# Worked Problems in Binder Design: A Helical Minibinder on a Crp-Type Protein

The target is an HTH crp-type domain-containing protein from Desulfovibrionaceae. Proteins of this family are typically transcription regulators that bind DNA through a helix-turn-helix.

Target sequence: MRSDRPHAKETSMPALPAARLSPFVTERELPFWQDILPLGERRFWHVHMPVFCPGEKSGGMHLVLSGSFRAVAFSRSGQQRTLWIMRAHSLIGEVSLLTDSAAIYLMECEDEGETVFFPRATLREKILPAHPEVGLSIMRILALKLRVQSEDSQAWNFMSARKRVGDFLLHRSGETGGPVRISHAELAEFLGLHRVTVTKAVTRLREAGLIECGEEGMIIRDPDRLEQEVRSAP

The binder is a 79-residue helical minibinder, and this is the first baseline.

Starting binder sequence: MSAAYIVLRMLFSKSKSQDQRSAIFLLAKKLLESLDDEQIELFFKFVEDPGSEEGKKFVESLSPEQKKILEELVEVLRE

Modelled complex:
């Protein structure tokens, strides 16, 4: 069944995931964080002020007290996409701090607010040894962010899967000159993708009129458009 | 703007306190909002080397009001 529909509700053209609300310290965890607030430094942030820029190494992490902040990624073409929105009791900079790496996203103040900044040495030498519940809170937040990023990575792989399936079909059809016979499971194994991801990619290519699927296998219906789809930037 | 954020990162790398960082941001934002793309690129060169030909061209391209903001920014950076 073809469902080619350019309406706002359907994401027939691959759409990037919407910005997510960052995980935050829960009400049950908050008293443990309140105990360590005196060990940090309060900081005020103006609208659009970067907390850190891409490539910057931060010497610590923040607990948001008020306002809001956004984590922004940039594409190669310079388009920006907000990945996370941080509000009260969200954490900022913990990933780069714990991995001792430079920031990969812009962290920018969206609504004026305050954070408490905890230097790396303070966190490592004073906070974590004496306040293990803060450490557990940080671990829970990291686990939640990892879960969300795994879900977003699957969505991104779906978009690139259209290109990889399309590329495979162009190459294989060029070798045989005819229908491409391969199961979705075999194609997924060949491309290193989950079967559901391949099935969705094949369905999208068929709905766009680029291929047909039948008893003889998959047939490319519009090779020029398929080649453009494969070669287009993400 | 990507170029504007690069300039801000360079300026922030020179700061030693949150108060200084805030002052730098407010002054740099005011200046950057008034610049065209060519001036922003010259500003980048000025931050790298104020005495360079491009740095001097940057200063020469500014209005009196913009020069006043730049002077305040430089004073904050000098400590």
């Amino acid at each position: 069944m073809r469902s080619d529909r350019p309406h706002a509700k359907e994401t027939s053209m691959p759409a990037l995931p919407a910005a997510r609300l960052s995980p935050f310290v829960t009400e049950r965890e908050l008293p443990f964080w309140q105990d360590i607030l005196p060990l940090g430094e309060r900081r005020f942030w103006h609208v659009h002020m970067p907390v850190f820029c891409p490539g910057e190494k931060s010497g610590g992490m923040h607990l948001v007290l008020s306002g809001s902040f956004r984590a922004v990624a940039f594409s190669r073409s310079g388009q920006q996409r907000t990945l996370w929105i941080m509000r009260a009791h969200s954490l900022i900079g913990e990933v780069s701090l714990l991995t001792d790496s430079a920031a990969i996203y812009l962290m920018e103040c969206e609504d004026e607010g305050e954070t408490v900044f905890f230097p790396r040495a303070t966190l490592r030498e004073k906070i974590l040894p004496a306040h293990p519940e803060v450490g557990l809170s940080i671990m829970r937040i990291l686990a939640l962010k990892l879960r969300v990023q795994s879900e977003d990575s699957q969505a991104w792989n779906f978009m690139s899967a259209r290109k990889r399936v399309g590329d495979f079909l162009l190459h294989r059809s060029g070798e045989t000159g005819g229908p491409v016979r391969i199961s979705h499971a075999e194609l997924a194994e060949f491309l290193g993708l989950h079967r559901v991801t391949v099935t969705k990619a094949v369905t999208r290519l068929r709905e766009a009129g680029l291929i047909e699927c039948g008893e003889e296998g998959m047939i490319i219906r519009d090779p020029d458009r398929l080649e453009q789809e494969v070669r287009s930037a993400p | 703007m990507s170029a504007a954020y690069i300039v801000l990162r360079m300026l922030f790398s020179k700061s030693k306190s949150q108060d200084q960082r805030s002052a730098i941001f407010l002054l740099a934002k005011k200046l950057l909002e008034s610049l065209d793309d060519e001036q922003i690129e010259l500003f980048f060169k000025f931050v790298e080397d104020p005495g360079s030909e491009e740095g001097k061209k940057f200063v020469e391209s500014l209005s009196p009001e913009q020069k006043k903001i730049l002077e305040e920014l430089v004073e904050v950076l000098r400590e």

No laboratory measurement stands behind what follows: the structures are models, and each effect is called from a structure prediction model's score for the interface.

The site on the target combines a loop, His46 to Glu56, with strand residues Arg43, Phe44, Trp45, Phe74, Leu106 and Glu108. It offers greasy and aromatic surface, exposed backbone, and acids at Glu56 and Glu108. The binder meets it with its first two helices. In the problems below, each variant is compared with the best design so far.

## Y5A/Q18W/S22I/F25M

Would Y5A/Q18W/S22I/F25M be a step backward for this binder? Yes, binding is predicted to worsen, and the baseline stays. In the baseline, binder Tyr5 on helix 1 rests on target Pro50 and Leu106 and hydrogen-bonds to Glu108. On helix 2, Gln18 lies against Arg43 and Trp45 and bonds to the backbone of Phe44, Ser22 makes only light contact, and Phe25 covers His46, His48, Met49 and Pro50. The variant has no reliably modelled pose, so its new contacts cannot be read. One plausible factor is that alanine has neither the ring nor the hydroxyl of Tyr5, but four mutations share the result.

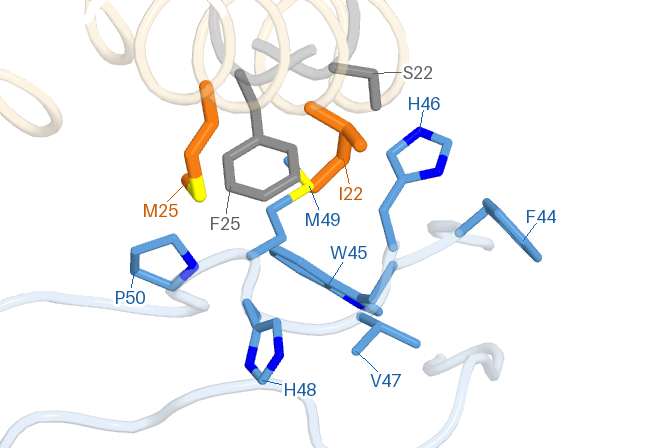
Close-up of F25M and S22I laid onto the earlier design's pose, with the old side chains gray, the new ones orange, and target residues Phe44 to Pro50 blue. Only one of the repeated predictions is pictured each time, with dashes for its possible hydrogen bonds; the text follows the consensus of the predictions, so the two can differ.

## A4E/L8Y/Q18H/L35G

Estimate whether A4E/L8Y/Q18H/L35G improves, impairs, or maintains binding. It likely improves it, by a large margin, and all four mutations enter the baseline. Leu8, on helix 1, only grazes target Pro50; Tyr8 settles firmly against it. His18 keeps everything Gln18 had: contact with Arg43 and Trp45, and the hydrogen bond to the backbone of Phe44. Positions 4 and 35 have no steady target contact before or after. The larger aromatic surface of Tyr8 may help at Pro50, though the contacts cannot divide the credit among the four.

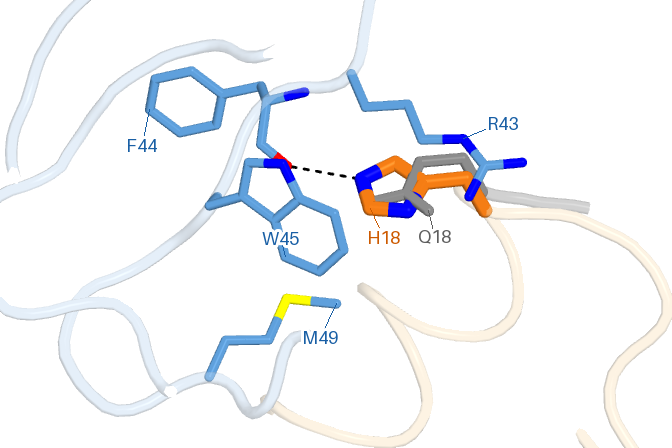
Close-up of Q18H, with target residues Arg43, Phe44, Trp45 and Met49.

## S2N/Y5K/R21Q/F25Y

Does S2N/Y5K/R21Q/F25Y reduce the binder's affinity for the target? Yes, the prediction is a large reduction, and the baseline stays. Before the change, Ser2 in the leading loop lightly touches target Phe74, Tyr5 rests on Phe74 and Leu106, Arg21 on helix 2 covers Met49 and forms a salt bridge with Glu56, and Phe25 fills its place along His46 to Pro50. The variant's pose is not modelled with confidence. Glutamine is uncharged, so it cannot replace the salt bridge; that loss may contribute, but the other three mutations may too.

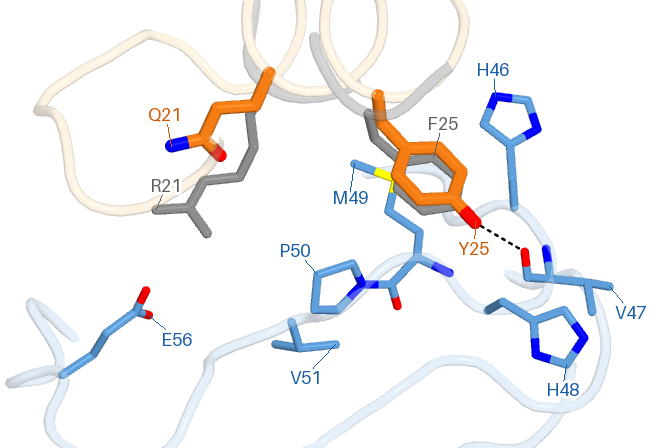
Close-up of F25Y and R21Q, with target residues His46 to Val51 and Glu56.

## F12A

Would F12A be a step backward for this binder? Yes, binding is predicted to worsen, and Phe12 is retained. Here a single mutation carries the whole effect. Phe12, on helix 1, sits against target Pro50, while Ala12 has no steady contact with the target. Nearby, binder Arg9 also loses its contact with Glu56. The likely reason is size: alanine is too small to replace the greasy surface that the phenylalanine ring lays on the proline.

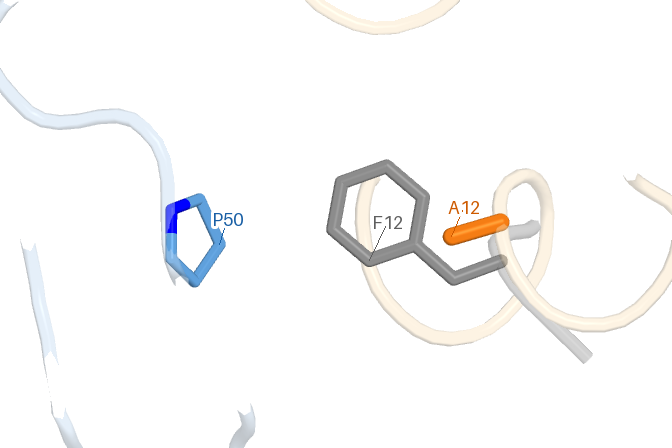
Close-up of F12A, with target residue Pro50.

## M1L/F12I/R21Q/K29M

Estimate whether M1L/F12I/R21Q/K29M improves, impairs, or maintains binding. It likely impairs it, severely, so the baseline is unchanged. Ile12 loses the contact Phe12 made with target Pro50. Gln21 only brushes Met49, and the salt bridge to Glu56 is gone. Met29, on helix 2, gives up the light touches Lys29 made on Val47 and His48, while position 1 has no steady contact either way. The whole pose shifts, and Tyr5 comes away from Phe74. Losing the charge at position 21 is a reasonable suspect, but the mutations cannot be separated here.

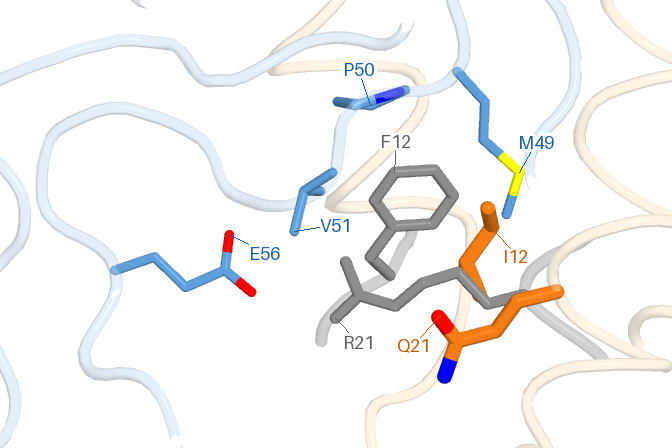
Close-up of R21Q and F12I, with target residues Met49, Pro50, Val51 and Glu56.

## R21K

Does R21K reduce the binder's affinity for the target? Yes, by a large predicted margin, and Arg21 stays. This mutation is tested alone, and it preserves the positive charge. Even so, Lys21 loses the salt bridge to target Glu56 and keeps only a glancing contact with Met49. Arg9 also loses its contact with Glu56, while Ser22 gains a hydrogen bond to His46 that evidently does not compensate. Charge alone therefore seems insufficient; arginine's larger, flat charged group probably suits this spot better than lysine's single amine.

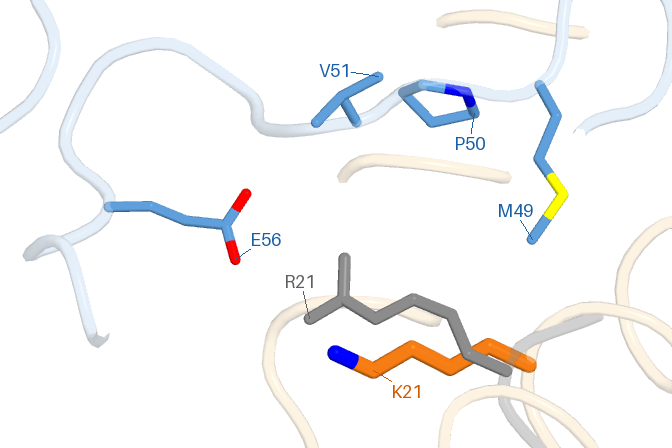
Close-up of R21K, with target residues Met49, Pro50, Val51 and Glu56.

## S2P

Would S2P be a step backward for this binder? No, a step forward: binding is predicted to improve, and Pro2 joins the baseline. Position 2 lies in the loop before helix 1. Ser2 only skims target Phe74, whereas Pro2 rests squarely on it. A small polar side chain has given way to a nonpolar ring, which is probably better company for an aromatic residue. Since nothing else was changed, the gain belongs to this mutation.

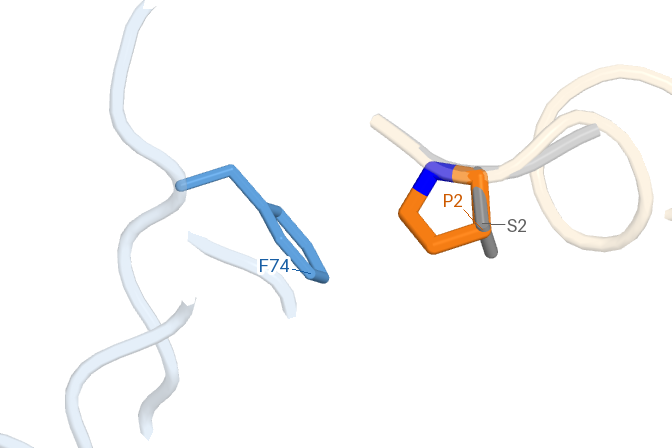
Close-up of S2P, with target residue Phe74.

## M1Q/Y8A/R9Y/L26Y

Estimate whether M1Q/Y8A/R9Y/L26Y improves, impairs, or maintains binding. It likely impairs it, by a large margin, and none of the four is kept. In the baseline, Met1 now touches target Pro54 and Tyr8 covers Pro50. Arg9 reaches Cys53, Gly55 and Glu56 and hydrogen-bonds to the backbone of Pro54, while Leu26 on helix 2 sits against His46. No dependable pose is predicted for the variant. Tyr9 lacks arginine's positive charge and Ala8 lacks an aromatic ring; either could matter, and the result does not say which does.

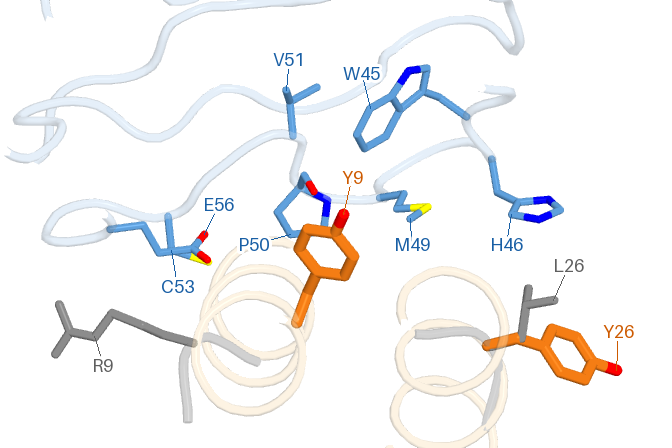
Close-up of R9Y and L26Y laid onto the earlier design's pose, with target residues Trp45, His46, Met49, Pro50, Val51, Cys53 and Glu56.

## S22E/K29Y/L32I/D36T

Does S22E/K29Y/L32I/D36T reduce the binder's affinity for the target? No, it is predicted to raise it, and all four mutations are carried forward. Ser22 barely meets Phe44, His46 and Met49; Glu22 lies against His46 and Met49 and hydrogen-bonds to His46. Lys29 only grazes Val47 and His48, while Tyr29 makes a solid contact with His48. Positions 32 and 36 have no steady target contact before or after. The longer, polar Glu22 and the aromatic Tyr29 both plausibly help, but their shares are unknown.

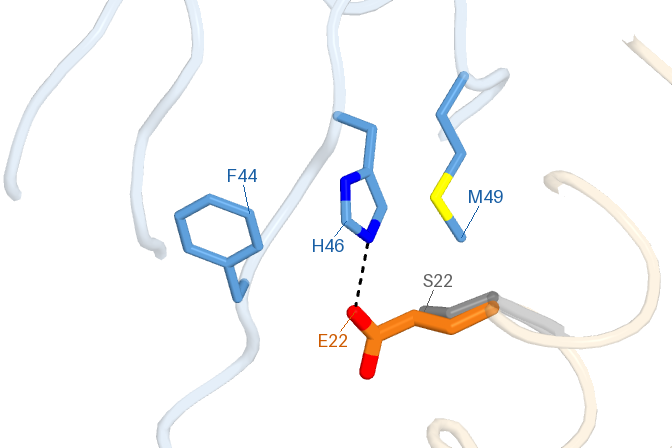
Close-up of S22E, with target residues Phe44, His46 and Met49.

## R9E/F12Y/E22M/F25M

Would R9E/F12Y/E22M/F25M be a step backward for this binder? Yes, binding is predicted to worsen greatly, and the baseline stands. There, Arg9 contacts target Cys53 and Gly55 and bonds to the backbone of Pro54, Phe12 covers Pro50 and Cys53, Glu22 holds His46, and Phe25 spans His46, His48, Met49 and Pro50. The variant yields no trustworthy pose. R9E reverses a charge close to the target's acidic Glu56, which may be unfavorable, though three other contact residues change with it.

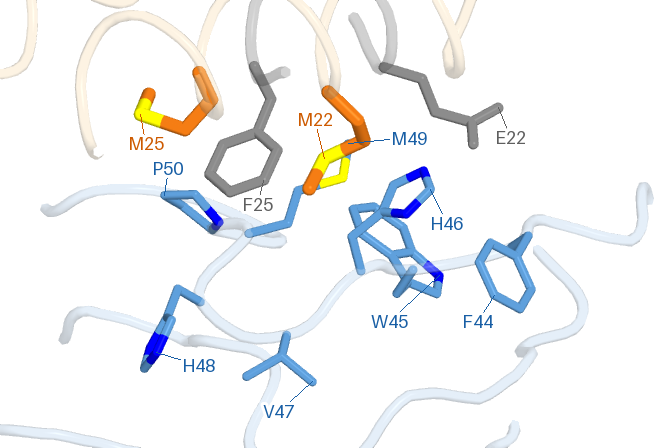
Close-up of F25M and E22M laid onto the earlier design's pose, with target residues Phe44 to Pro50.

## Y8D/R9H/R21Q/F25R

Estimate whether Y8D/R9H/R21Q/F25R improves, impairs, or maintains binding. It likely impairs it, again severely, and the baseline is kept. Tyr8 and Phe25 both cover target Pro50, with Phe25 extending over His46, His48 and Met49. Arg9 bonds to the backbone of Pro54. Arg21 now bonds to the backbone of Pro50 and Val51 as well as pairing with Glu56. The model cannot place the variant confidently. Putting charged side chains where Tyr8 and Phe25 meet largely nonpolar surface is a likely handicap, but not an isolated one.

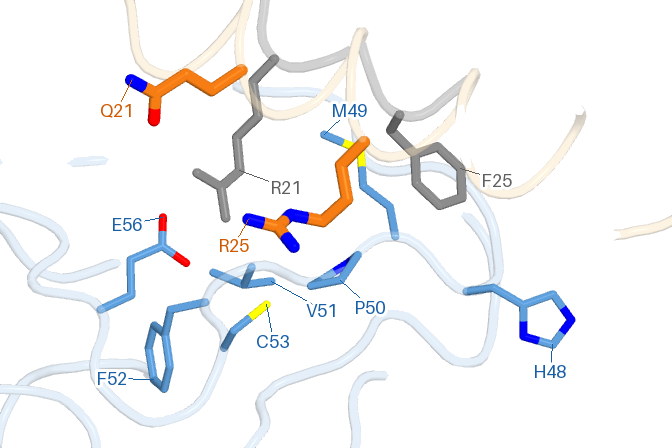
Close-up of R21Q and F25R laid onto the earlier design's pose, with target residues His48 to Cys53 and Glu56.

## P2A/R9V/H18S/R21D

Does P2A/R9V/H18S/R21D reduce the binder's affinity for the target? Yes, by a large predicted amount, and no mutation is adopted. The baseline has Pro2 on target Phe74, Arg9 at Cys53 to Gly55, His18 against Arg43 and Trp45 with a bond to the backbone of Phe44, and Arg21 paired with Glu56. No firm pose survives in the prediction. Asp21 would set a negative charge near the negative Glu56, where repulsion is expected, yet the other three mutations could also share the blame.

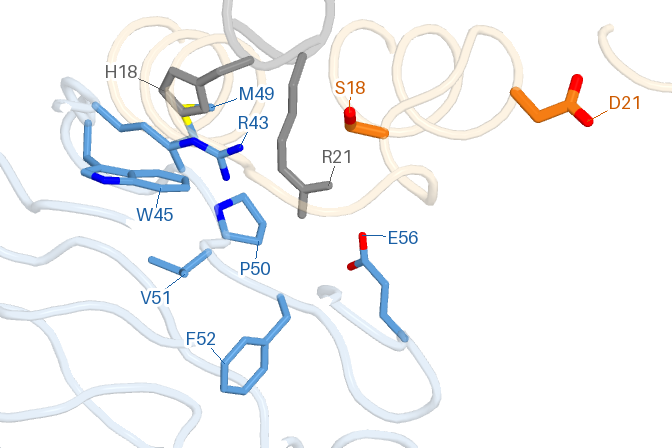
Close-up of R21D and H18S laid onto the earlier design's pose, with target residues Arg43, Trp45, Met49 to Phe52 and Glu56.

## Y5L/R21G/E22Q/L26F

Would Y5L/R21G/E22Q/L26F be a step backward for this binder? Yes, a large one by prediction, and the baseline stays. Tyr5 now touches target Pro50, Cys53, Phe74 and Leu106 and hydrogen-bonds to Glu108. Arg21 and Glu22 hold the loop at Met49, Glu56 and His46, and Leu26 lies on His46. The variant's placement is uncertain. Leu5 could still offer greasy surface but has no hydroxyl for Glu108, and Gly21 has no side chain at all; the loss cannot be assigned to one position.

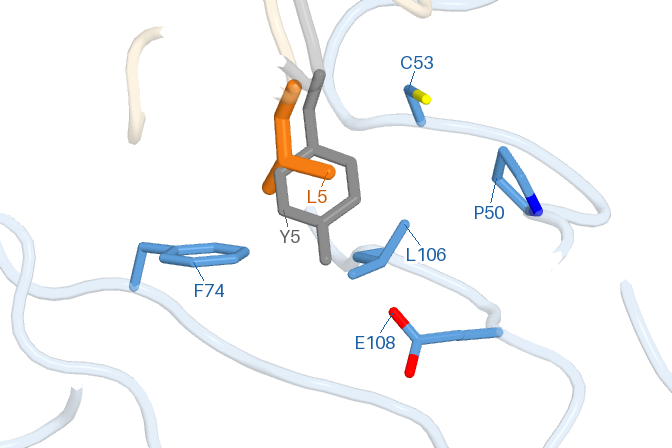
Close-up of Y5L, with target residues Pro50, Cys53, Phe74, Leu106 and Glu108.

## F25P

Estimate whether F25P improves, impairs, or maintains binding. It likely impairs it, by a large margin, and Phe25 remains. The mutation stands alone. Phe25, within helix 2, covers target His46, His48, Met49 and Pro50; with Pro25 the model finds no convincing pose. Proline removes the aromatic ring and also tends to disrupt a helix. The result therefore shows that proline is unsuitable here, without showing how much the ring itself is worth.

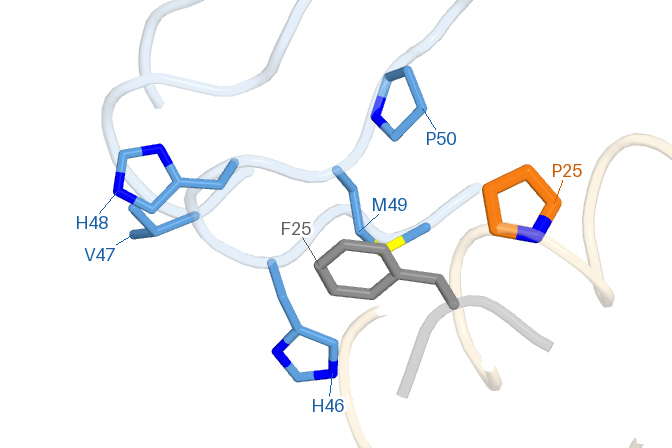
Close-up of F25P, with target residues His46 to Pro50.

## R21K/L27P/I32L/K67R

Does R21K/L27P/I32L/K67R reduce the binder's affinity for the target? Yes, a reduction is predicted, and the baseline holds. Lys21 keeps its contact with target Met49 and its bond to the backbone of Val51, but loses the bond to the backbone of Pro50 and the salt bridge to Glu56. Arg9 leaves Gly55 and Phe12 leaves Cys53. Positions 27, 32 and 67 have no steady target contact in either design. The lost salt bridge fits the decline, although a proline placed in helix 2 at position 27 may also contribute.

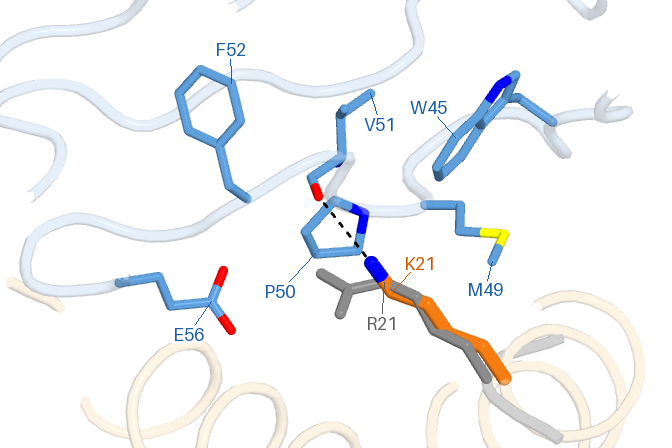
Close-up of R21K, with target residues Trp45, Met49 to Phe52 and Glu56.

## The best design

The best design overall is the baseline that includes S22E/K29Y/L32I/D36T, on top of S2P and A4E/L8Y/Q18H/L35G. It is predicted to bind far better than the start, with a confidently modelled interface.

Final binder sequence: MPAEYIVYRMLFSKSKSHDQREAIFLLAYKLIESGTDEQIELFFKFVEDPGSEEGKKFVESLSPEQKKILEELVEVLRE

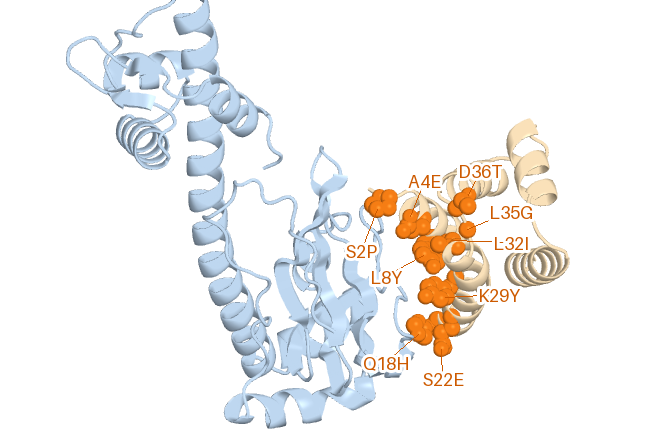
The whole final complex, with the target pale blue, the binder pale orange, and side chains that differ from the start shown as orange spheres.

## What this target wants from a binder

The predictions favor a nonpolar and aromatic face on helix 1. Phe12 has the clearest support, since alanine alone weakens the design. Tyr5 and Tyr8 fit the same picture at Pro50, Phe74 and Leu106, but their replacements were only tested in groups. In the loop ahead of the helix, proline at position 2 is favored over serine by a direct comparison.

Near Glu56, the predictions favor arginine at position 21 specifically: lysine alone costs a great deal despite its charge. Arg9, which reaches the backbone of Pro54, also looks worth keeping, though every replacement came with other mutations.

Along helix 2, a histidine at 18, a glutamate at 22 and a tyrosine at 29 all belong to improved designs and make good contacts, but none was tested alone. Phe25 covers the middle of the loop. Proline there is clearly disfavored, while methionine, tyrosine and arginine appeared only in weaker combinations. Leu26, against His46, has similarly tentative support.

What to avoid, then, is shrinking Phe12, replacing Arg21, or putting proline at position 25. Changing several contact residues at once also fared poorly here more often than not, and it hides which one mattered.